# Side-chain changes in a minibinder against a MepB family protein

The starting design is a 65-residue minibinder with four helices, modelled with its last helix lying across strands and loops of a MepB family protein from Myroides.

Target sequence: MQIYLNHLQANVSISNPMTPLTELSPIHEKNEYNAHTFKIGEKKVIYRQAKITPKKIGLFVAIWKRNKQGITQPYQTDDAFDFMMISVQTDKCNGYFLFPKEVLGSLGIISTNNKEGKRGMRVYPTLETDMNKQALKTYHSQISFFHVVK

Starting binder: MISFKEYAKKQGYSEKEIALLEILYSAYDRSVNEGDSAAAQLLESYSKEDLDFAFMVFEDYLDSQ

Structure prediction before any mutation:
């Protein structure tokens, strides 16, 4: 995690390079996606680490929450966050996606007035030879938000 | 267009995994598409690990349709 936070802080195009990273906190309900929240300047970030899964290409990340009644739901447009940061590590690449909230809405990942969002998503940091049309479309919709970390 | 059960079998999930996935998919579908509060509560009786697994398979299935 720290490698990705250091890269974001040093290379933040959404603010100046001296912008502090503060309020780093694990999410109350732990999962295997290393769930955290933090701030960079005034911007609130939801952090997850995506995982390689055994049956399908791309990496999967769970992006759901519980409401006040404890019932699972997607994140939504009126939730208090600005970005979702999804780190990835494979044999071929190391980096993270930084998605603005409005992009997540347009991609149908978070709930909008018209459509319920998703409880998880696949991210594609590299082109693979066995990608179907849907995976390729998703890759192309995501890749401009990807930041490589050495 | 295939059923969720047929999809899960085609992906090679075990019989035990498919039994869990079918229960959870039925509850998920009723909760989301019918506003069924009992189905929503049934989902809450499962571990975070089971829900994370199930939501992965559900999102993969829905994307394949």
């Amino acid at each position: 995690m720290q490698i990705y936070l250091n890269h974001l802080q040093a290379n933040v195009s959404i603010s100046n390079p001296m912008t502090p990273l503060t309020e780093l906190s694990p999410i109350h309900e732990k999962n295997e996606y290393n769930a955290h929240t933090f701030k960079i300047g005034e911007k609130k970030v939801i952090y997850r680490q995506a995982k390689i899964t055994p049956k399908k290409i791309g990496l999967f990340v769970a992006i759901w929450k519980r409401n006040k009644q404890g019932i699972t739901q997607p994140y939504q447009t009126d939730d208090a966050f600005d970005f979702m940061m999804i780190s990835v590590q494979t044999d071929k690449c190391n980096g993270y996606f930084l998605f603005p909230k409005e992009v997540l809405g347009s991609l149908g990942i978070i709930s909008t007035n018209n459509k319920e969002g998703k409880r998880g998503m696949r991210v594609y940091p590299t082109l693979e030879t066995d990608m179907n049309k849907q995976a390729l479309k998703t890759y192309h919709s995501q890749i401009s938000f990807f930041h490589v970390v050495k | 267009m295939i059923s969720f059960k047929e999809y899960a079998k085609k992906q090679g999930y075990s019989e035990k995994e498919i039994a869990l996935l079918e229960i959870l998919y039925s509850a998920y579908d009723r909760s989301v598409n019918e506003g069924d509060s009992a189905a929503a509560q049934l989902l809450e009786s499962y571990s975070k690990e089971d829900l994370d697994f199930a939501f992965m398979v559900f999102e993969d299935y829905l994307d394949s349709q």

The binder's fourth helix meets the target's aromatic Tyr33, Phe60 and Trp64 and its basic Lys56, Lys118, Arg119 and Arg122. The third helix lies near target Arg66 and Ile71, and the loop after the first helix reaches target Lys55. All structures and outcomes here are computed predictions, with nothing measured in a lab.

Each candidate is made from, and compared with, the best design so far, called the template.

## Met56Glu

What happens when Met56, in the binder's fourth helix, becomes glutamate? The candidate ranks worse. Both side chains rest against target Thr53 and Phe60, and glutamate adds a salt bridge to Arg122. That bridge probably does not repay the cost of putting a charge against an aromatic surface.

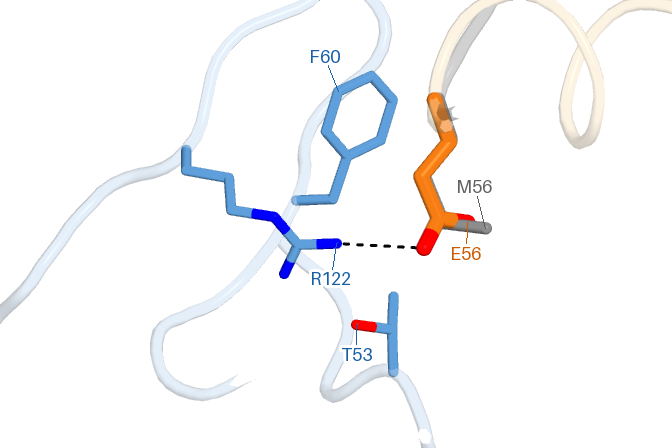
Met56Glu is shown with the old side chain in gray, the new one in orange, and target Thr53, Phe60 and Arg122 in blue. Throughout, dashed lines are the polar contacts of just the one model drawn; some don't hold up in repeat predictions, and the text doesn't count them.

## Phe55Arg

How does arginine fare in place of the neighboring Phe55? It is predicted to impair binding severely. Phenylalanine nestles against target Trp64, Thr72 and Arg119, whereas the candidate cannot be placed reliably. Arginine likely sacrifices aromatic packing while bringing like charges together.

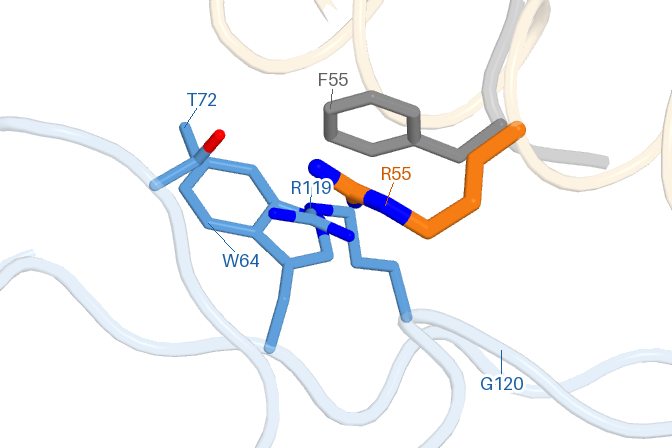
Phe55Arg is overlaid on the template's pose beside target Trp64, Thr72 and Arg119.

## Glu59Arg

What about arginine one helical turn along, at Glu59? This ranks far worse. Glutamate touches target Lys118 and Gly120 and hydrogen-bonds to the Arg119 backbone. No dependable binding mode emerges with arginine, whose length and positive charge may both suit this basic stretch poorly.

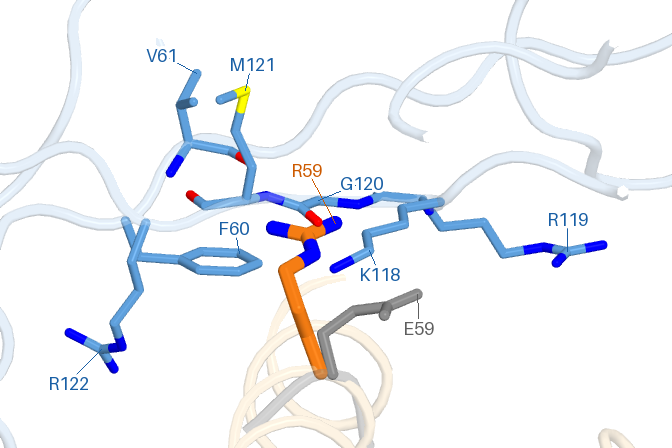
Glu59Arg is laid onto the template's pose near target Phe60 and Lys118 through Arg122.

## Asp60Gln

What follows when the binder's Asp60 becomes glutamine? The change is predicted to be very harmful. This fourth-helix aspartate forms salt bridges with target Lys56 and Arg122. A neutral amide can form neither, which may explain why the candidate's placement is uncertain.

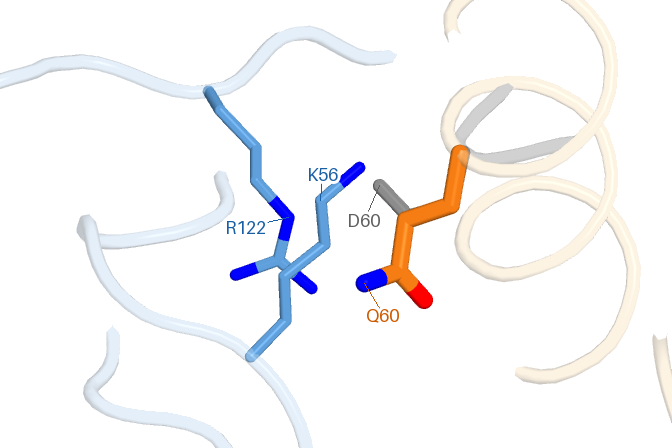
Asp60Gln appears on the template's pose with target Lys56 and Arg122.

## Asp52Lys

How does reversing a fourth-helix charge with Asp52Lys turn out? The candidate greatly underperforms in silico. Aspartate lies against target Tyr33 and hydrogen-bonds to Trp64. Lysine is longer and its side chain cannot accept a hydrogen bond, plausible reasons why no convincing complex is predicted.

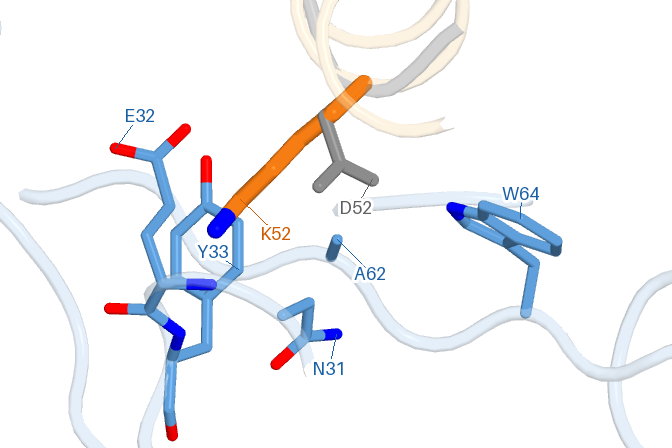
Asp52Lys is superimposed on the template's pose near target Glu32, Tyr33 and Trp64.

## Glu59Gln

What does glutamine do in place of the binder's Glu59? It is predicted to be harmless, ranking about level, and the template stays. Glutamine keeps the contact with target Lys118 but loses those with Gly120 and the Arg119 backbone. Binder Glu44 also lets go of target Arg66, Ile71 and Thr72. A negative charge at position 59 therefore seems dispensable.

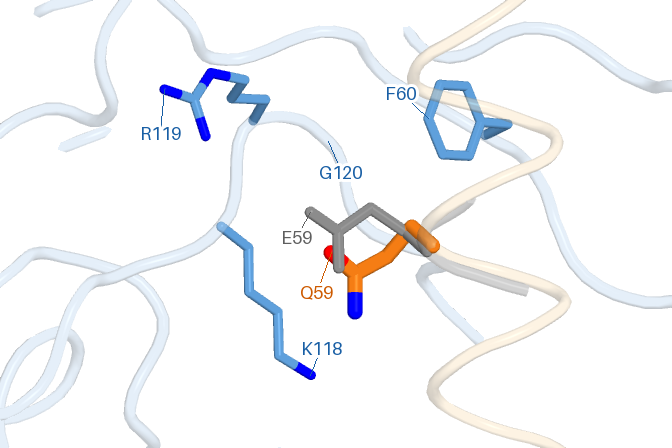
Glu59Gln is drawn with target Phe60, Lys118, Arg119 and Gly120.

## Glu59Leu

And if Glu59 becomes leucine? The candidate is far inferior by the score. Glutamate's contacts along target Lys118 to Gly120 give way to an unreliable placement. Since glutamine is tolerated and arginine is not, this site appears to favor a polar side chain shaped like glutamate.

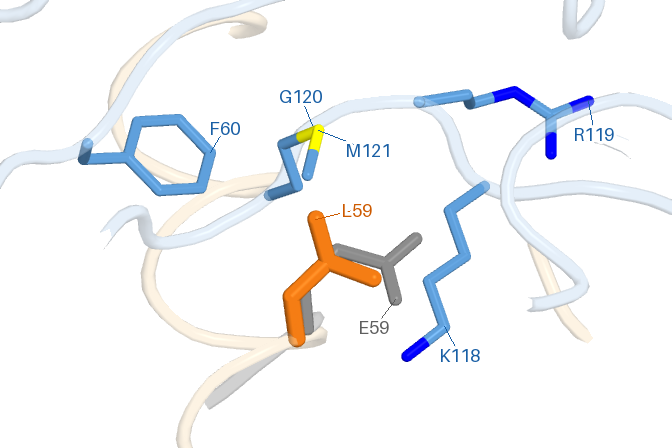
Glu59Leu is overlaid on the template's pose beside target Lys118, Arg119 and Gly120.

## Asp52Gly

What is the effect of glycine at the binder's Asp52? It ranks far worse. No side chain remains to meet target Tyr33 or Trp64, and the binder's position becomes doubtful. Glycine may also loosen the helix.

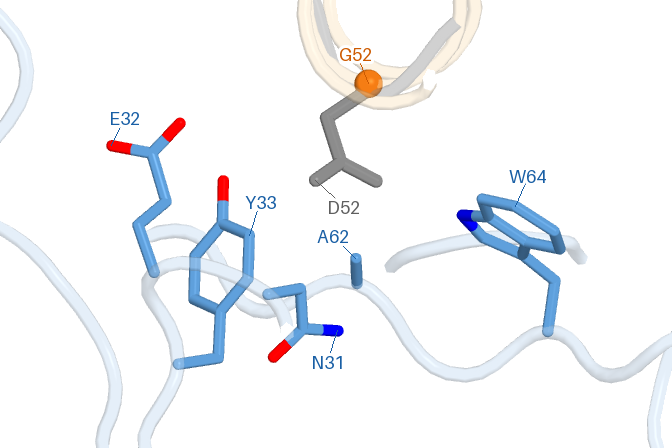
Asp52Gly is set on the template's pose with target Glu32, Tyr33 and Trp64.

## Tyr13Leu

How does leucine compare with Tyr13 in the binder's first loop? It is predicted to impair binding. Tyrosine leans on target Lys55, while leucine finds no lasting partner. Elsewhere, binder Gln41 gains contact with target Ile71, but binder Glu44 loses its bonds to Arg66 and Thr72, and binder Lys48 leaves Lys30. The broad ring probably supports Lys55 better.

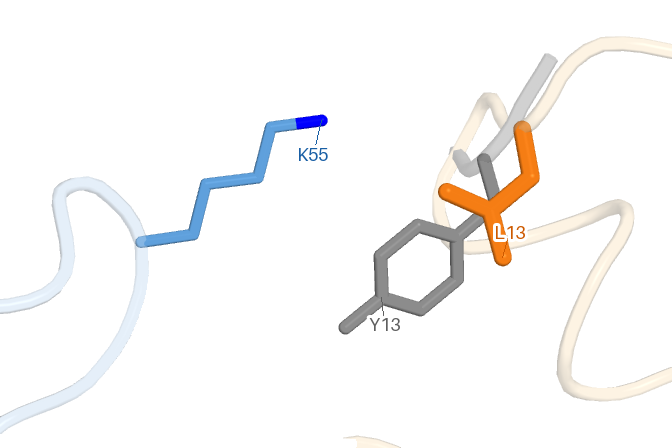
Tyr13Leu is shown with target Lys55.

## Asp60Ser

Where does serine at the binder's Asp60 rank? Far worse than the template. The candidate has no trustworthy docking position. Although small and polar, serine presumably cannot replace the charge that pairs with target Lys56 and Arg122.

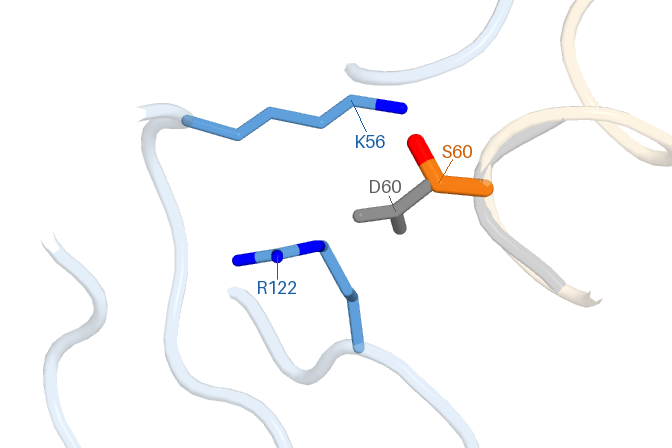
Asp60Ser is laid onto the template's pose beside target Lys56 and Arg122.

## Asp52Arg

What if the binder's Asp52 becomes arginine? The candidate underperforms in silico. Aspartate's fit against target Tyr33 and Trp64 is replaced by an uncertain arrangement, again suggesting a need for a short hydrogen-bond acceptor. The contacts do not explain why arginine costs less than lysine or glycine.

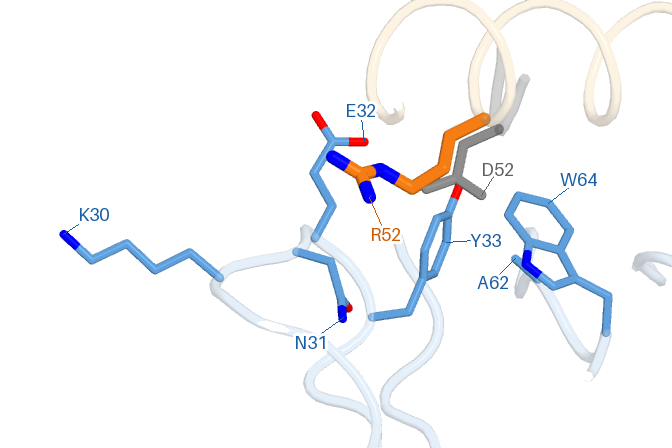
Asp52Arg appears with target Asn31, Glu32, Tyr33 and Trp64.

## Phe55Glu

How does glutamate do at the binder's Phe55? It is predicted to be very harmful. The ring that meets target Trp64, Thr72 and Arg119 is gone, and no reliable complex results. Both charges fare badly here, pointing to lost hydrophobic packing as the shared cause.

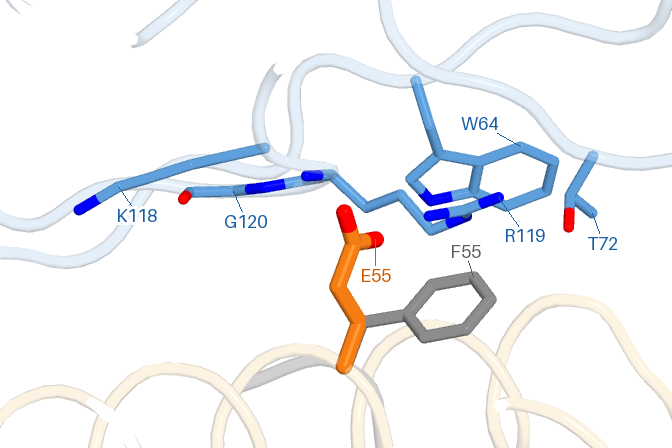
Phe55Glu is superimposed on the template's pose near target Trp64, Thr72 and Arg119.

## Lys48Asp

What does Lys48Asp do, early in the binder's fourth helix? It ranks better and becomes the template. Lysine lies along target Glu29, Lys30, Asn31 and Trp64. Of these, aspartate keeps only Trp64, but adds a salt bridge to Arg66, while binder Asp52 loses contact with target Tyr33. The new charge pair seems to outweigh the lost packing.

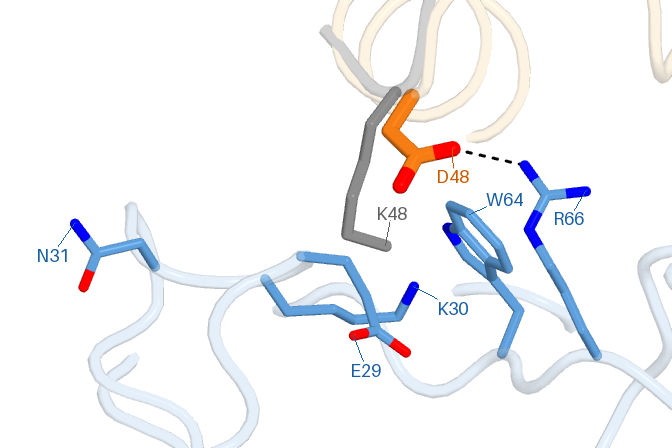
Lys48Asp is drawn with target Glu29, Lys30, Asn31, Trp64 and Arg66.

## Asp60Ala

With Asp48 in place, how does Asp60Ala fare? It is far inferior by the score. In this template, Asp60 touches target Lys56 and forms a salt bridge with Arg122, whereas alanine leaves the docking unresolved. Together with glutamine and serine, this suggests that the charge itself matters.

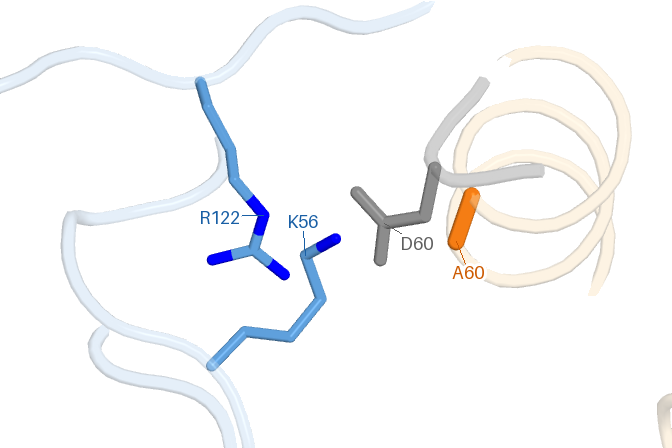
Asp60Ala is shown with target Lys56 and Arg122.

## Gln11Met

What comes of methionine at Gln11, in the binder's first helix? It is predicted to improve binding and is carried forward. Glutamine's backbone hydrogen bond to target Lys55 gives way to methionine packing against that residue. Binder Gly12 regains a backbone bond to Lys55, and binder Asp60 its salt bridge to Lys56. Methionine's flexible, nonpolar chain plausibly suits the hydrocarbon stem of lysine.

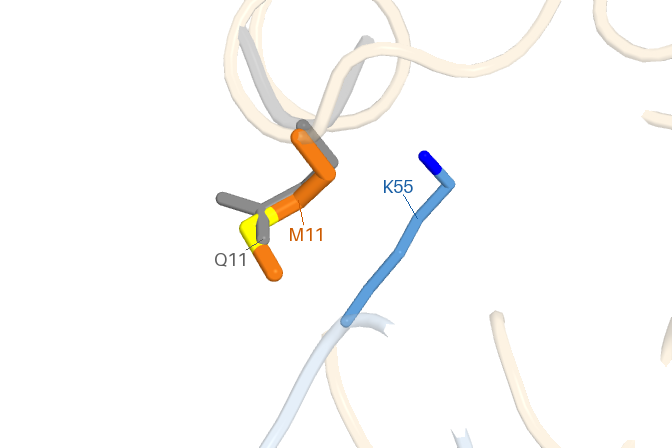
Gln11Met appears beside target Lys55.

## Glu44Ala

How does alanine fare at Glu44, in the binder's third helix? The candidate greatly outperforms the template in silico and replaces it. Glutamate forms a salt bridge with target Arg66, touches Gly70 and Ile71, and hydrogen-bonds to Thr72. Alanine keeps the Ile71 contact, and the binder's backbone at Ala44 and Tyr46 now hydrogen-bonds to Arg66. Binder Leu51 gains packing against target Trp64 as binder Asp52 loses it. The smaller side chain may let the backbone settle closer, so even a well-connected residue can be worth replacing.

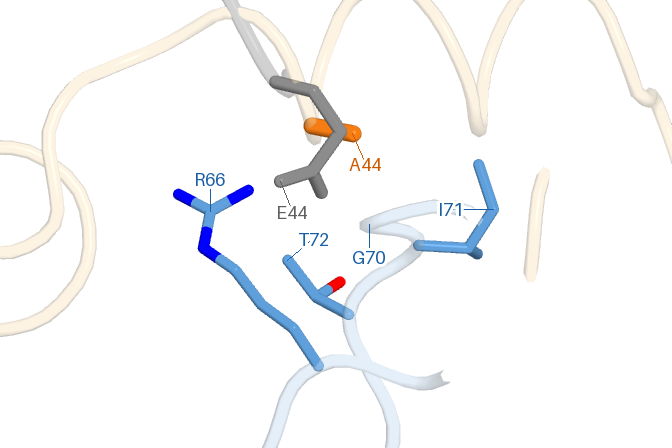
Glu44Ala is drawn with target Arg66, Gly70, Ile71 and Thr72.

## Gly12Ala

What does alanine do at Gly12, in the binder's first loop? It ranks about the same, so the template keeps glycine. Both residues hydrogen-bond to target Lys55 through the backbone, which apparently leaves the added methyl group with little influence.

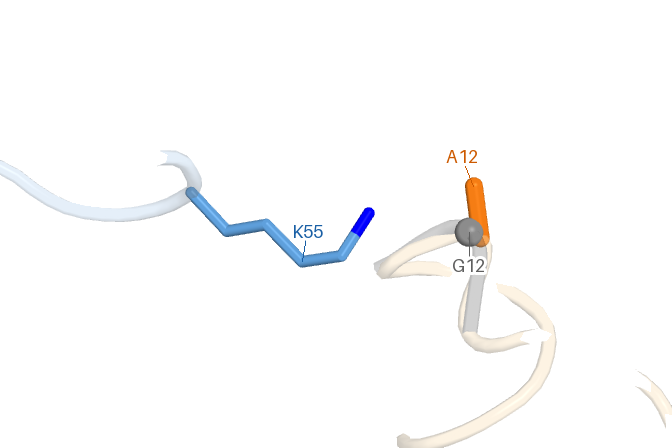
Gly12Ala is shown beside target Lys55.

## Gln11Met/Glu44Ala/Lys48Asp

The best design overall carries Gln11Met/Glu44Ala/Lys48Asp. It ranks far better than the start, and its interface is predicted with confidence.

Final binder: MISFKEYAKKMGYSEKEIALLEILYSAYDRSVNEGDSAAAQLLASYSDEDLDFAFMVFEDYLDSQ

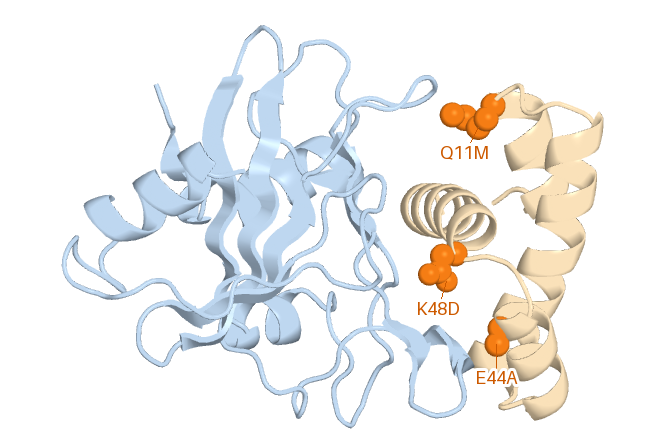
The whole final complex shows the target in pale blue and the binder in pale orange, with Met11, Ala44 and Asp48 as orange spheres.

## What this target wants from a binder

The predictions favor a fourth helix that combines hydrophobic and acidic side chains. Binder Phe55 supplies a ring against target Trp64, and Met56 a nonpolar chain against target Phe60. Around them, binder Asp52 hydrogen-bonds to Trp64, Asp48 pairs with target Arg66, and Asp60 pairs with target Lys56 and Arg122. Binder position 59 accepts glutamate or glutamine.

Beyond that helix, they favor a small alanine at binder position 44, near target Arg66, and methionine at 11 and tyrosine at 13 against target Lys55. Position 12 takes glycine or alanine.

The changes to avoid in the binder, by these predictions, are a charge at 55, glutamate at 56, loss of aspartate at 52 or 60, arginine or leucine at 59, and leucine at 13. Although the site is rich in basic residues, a salt bridge alone is a poor guide: glutamate forms one at both 44 and 56, yet a nonpolar residue ranks better in each place.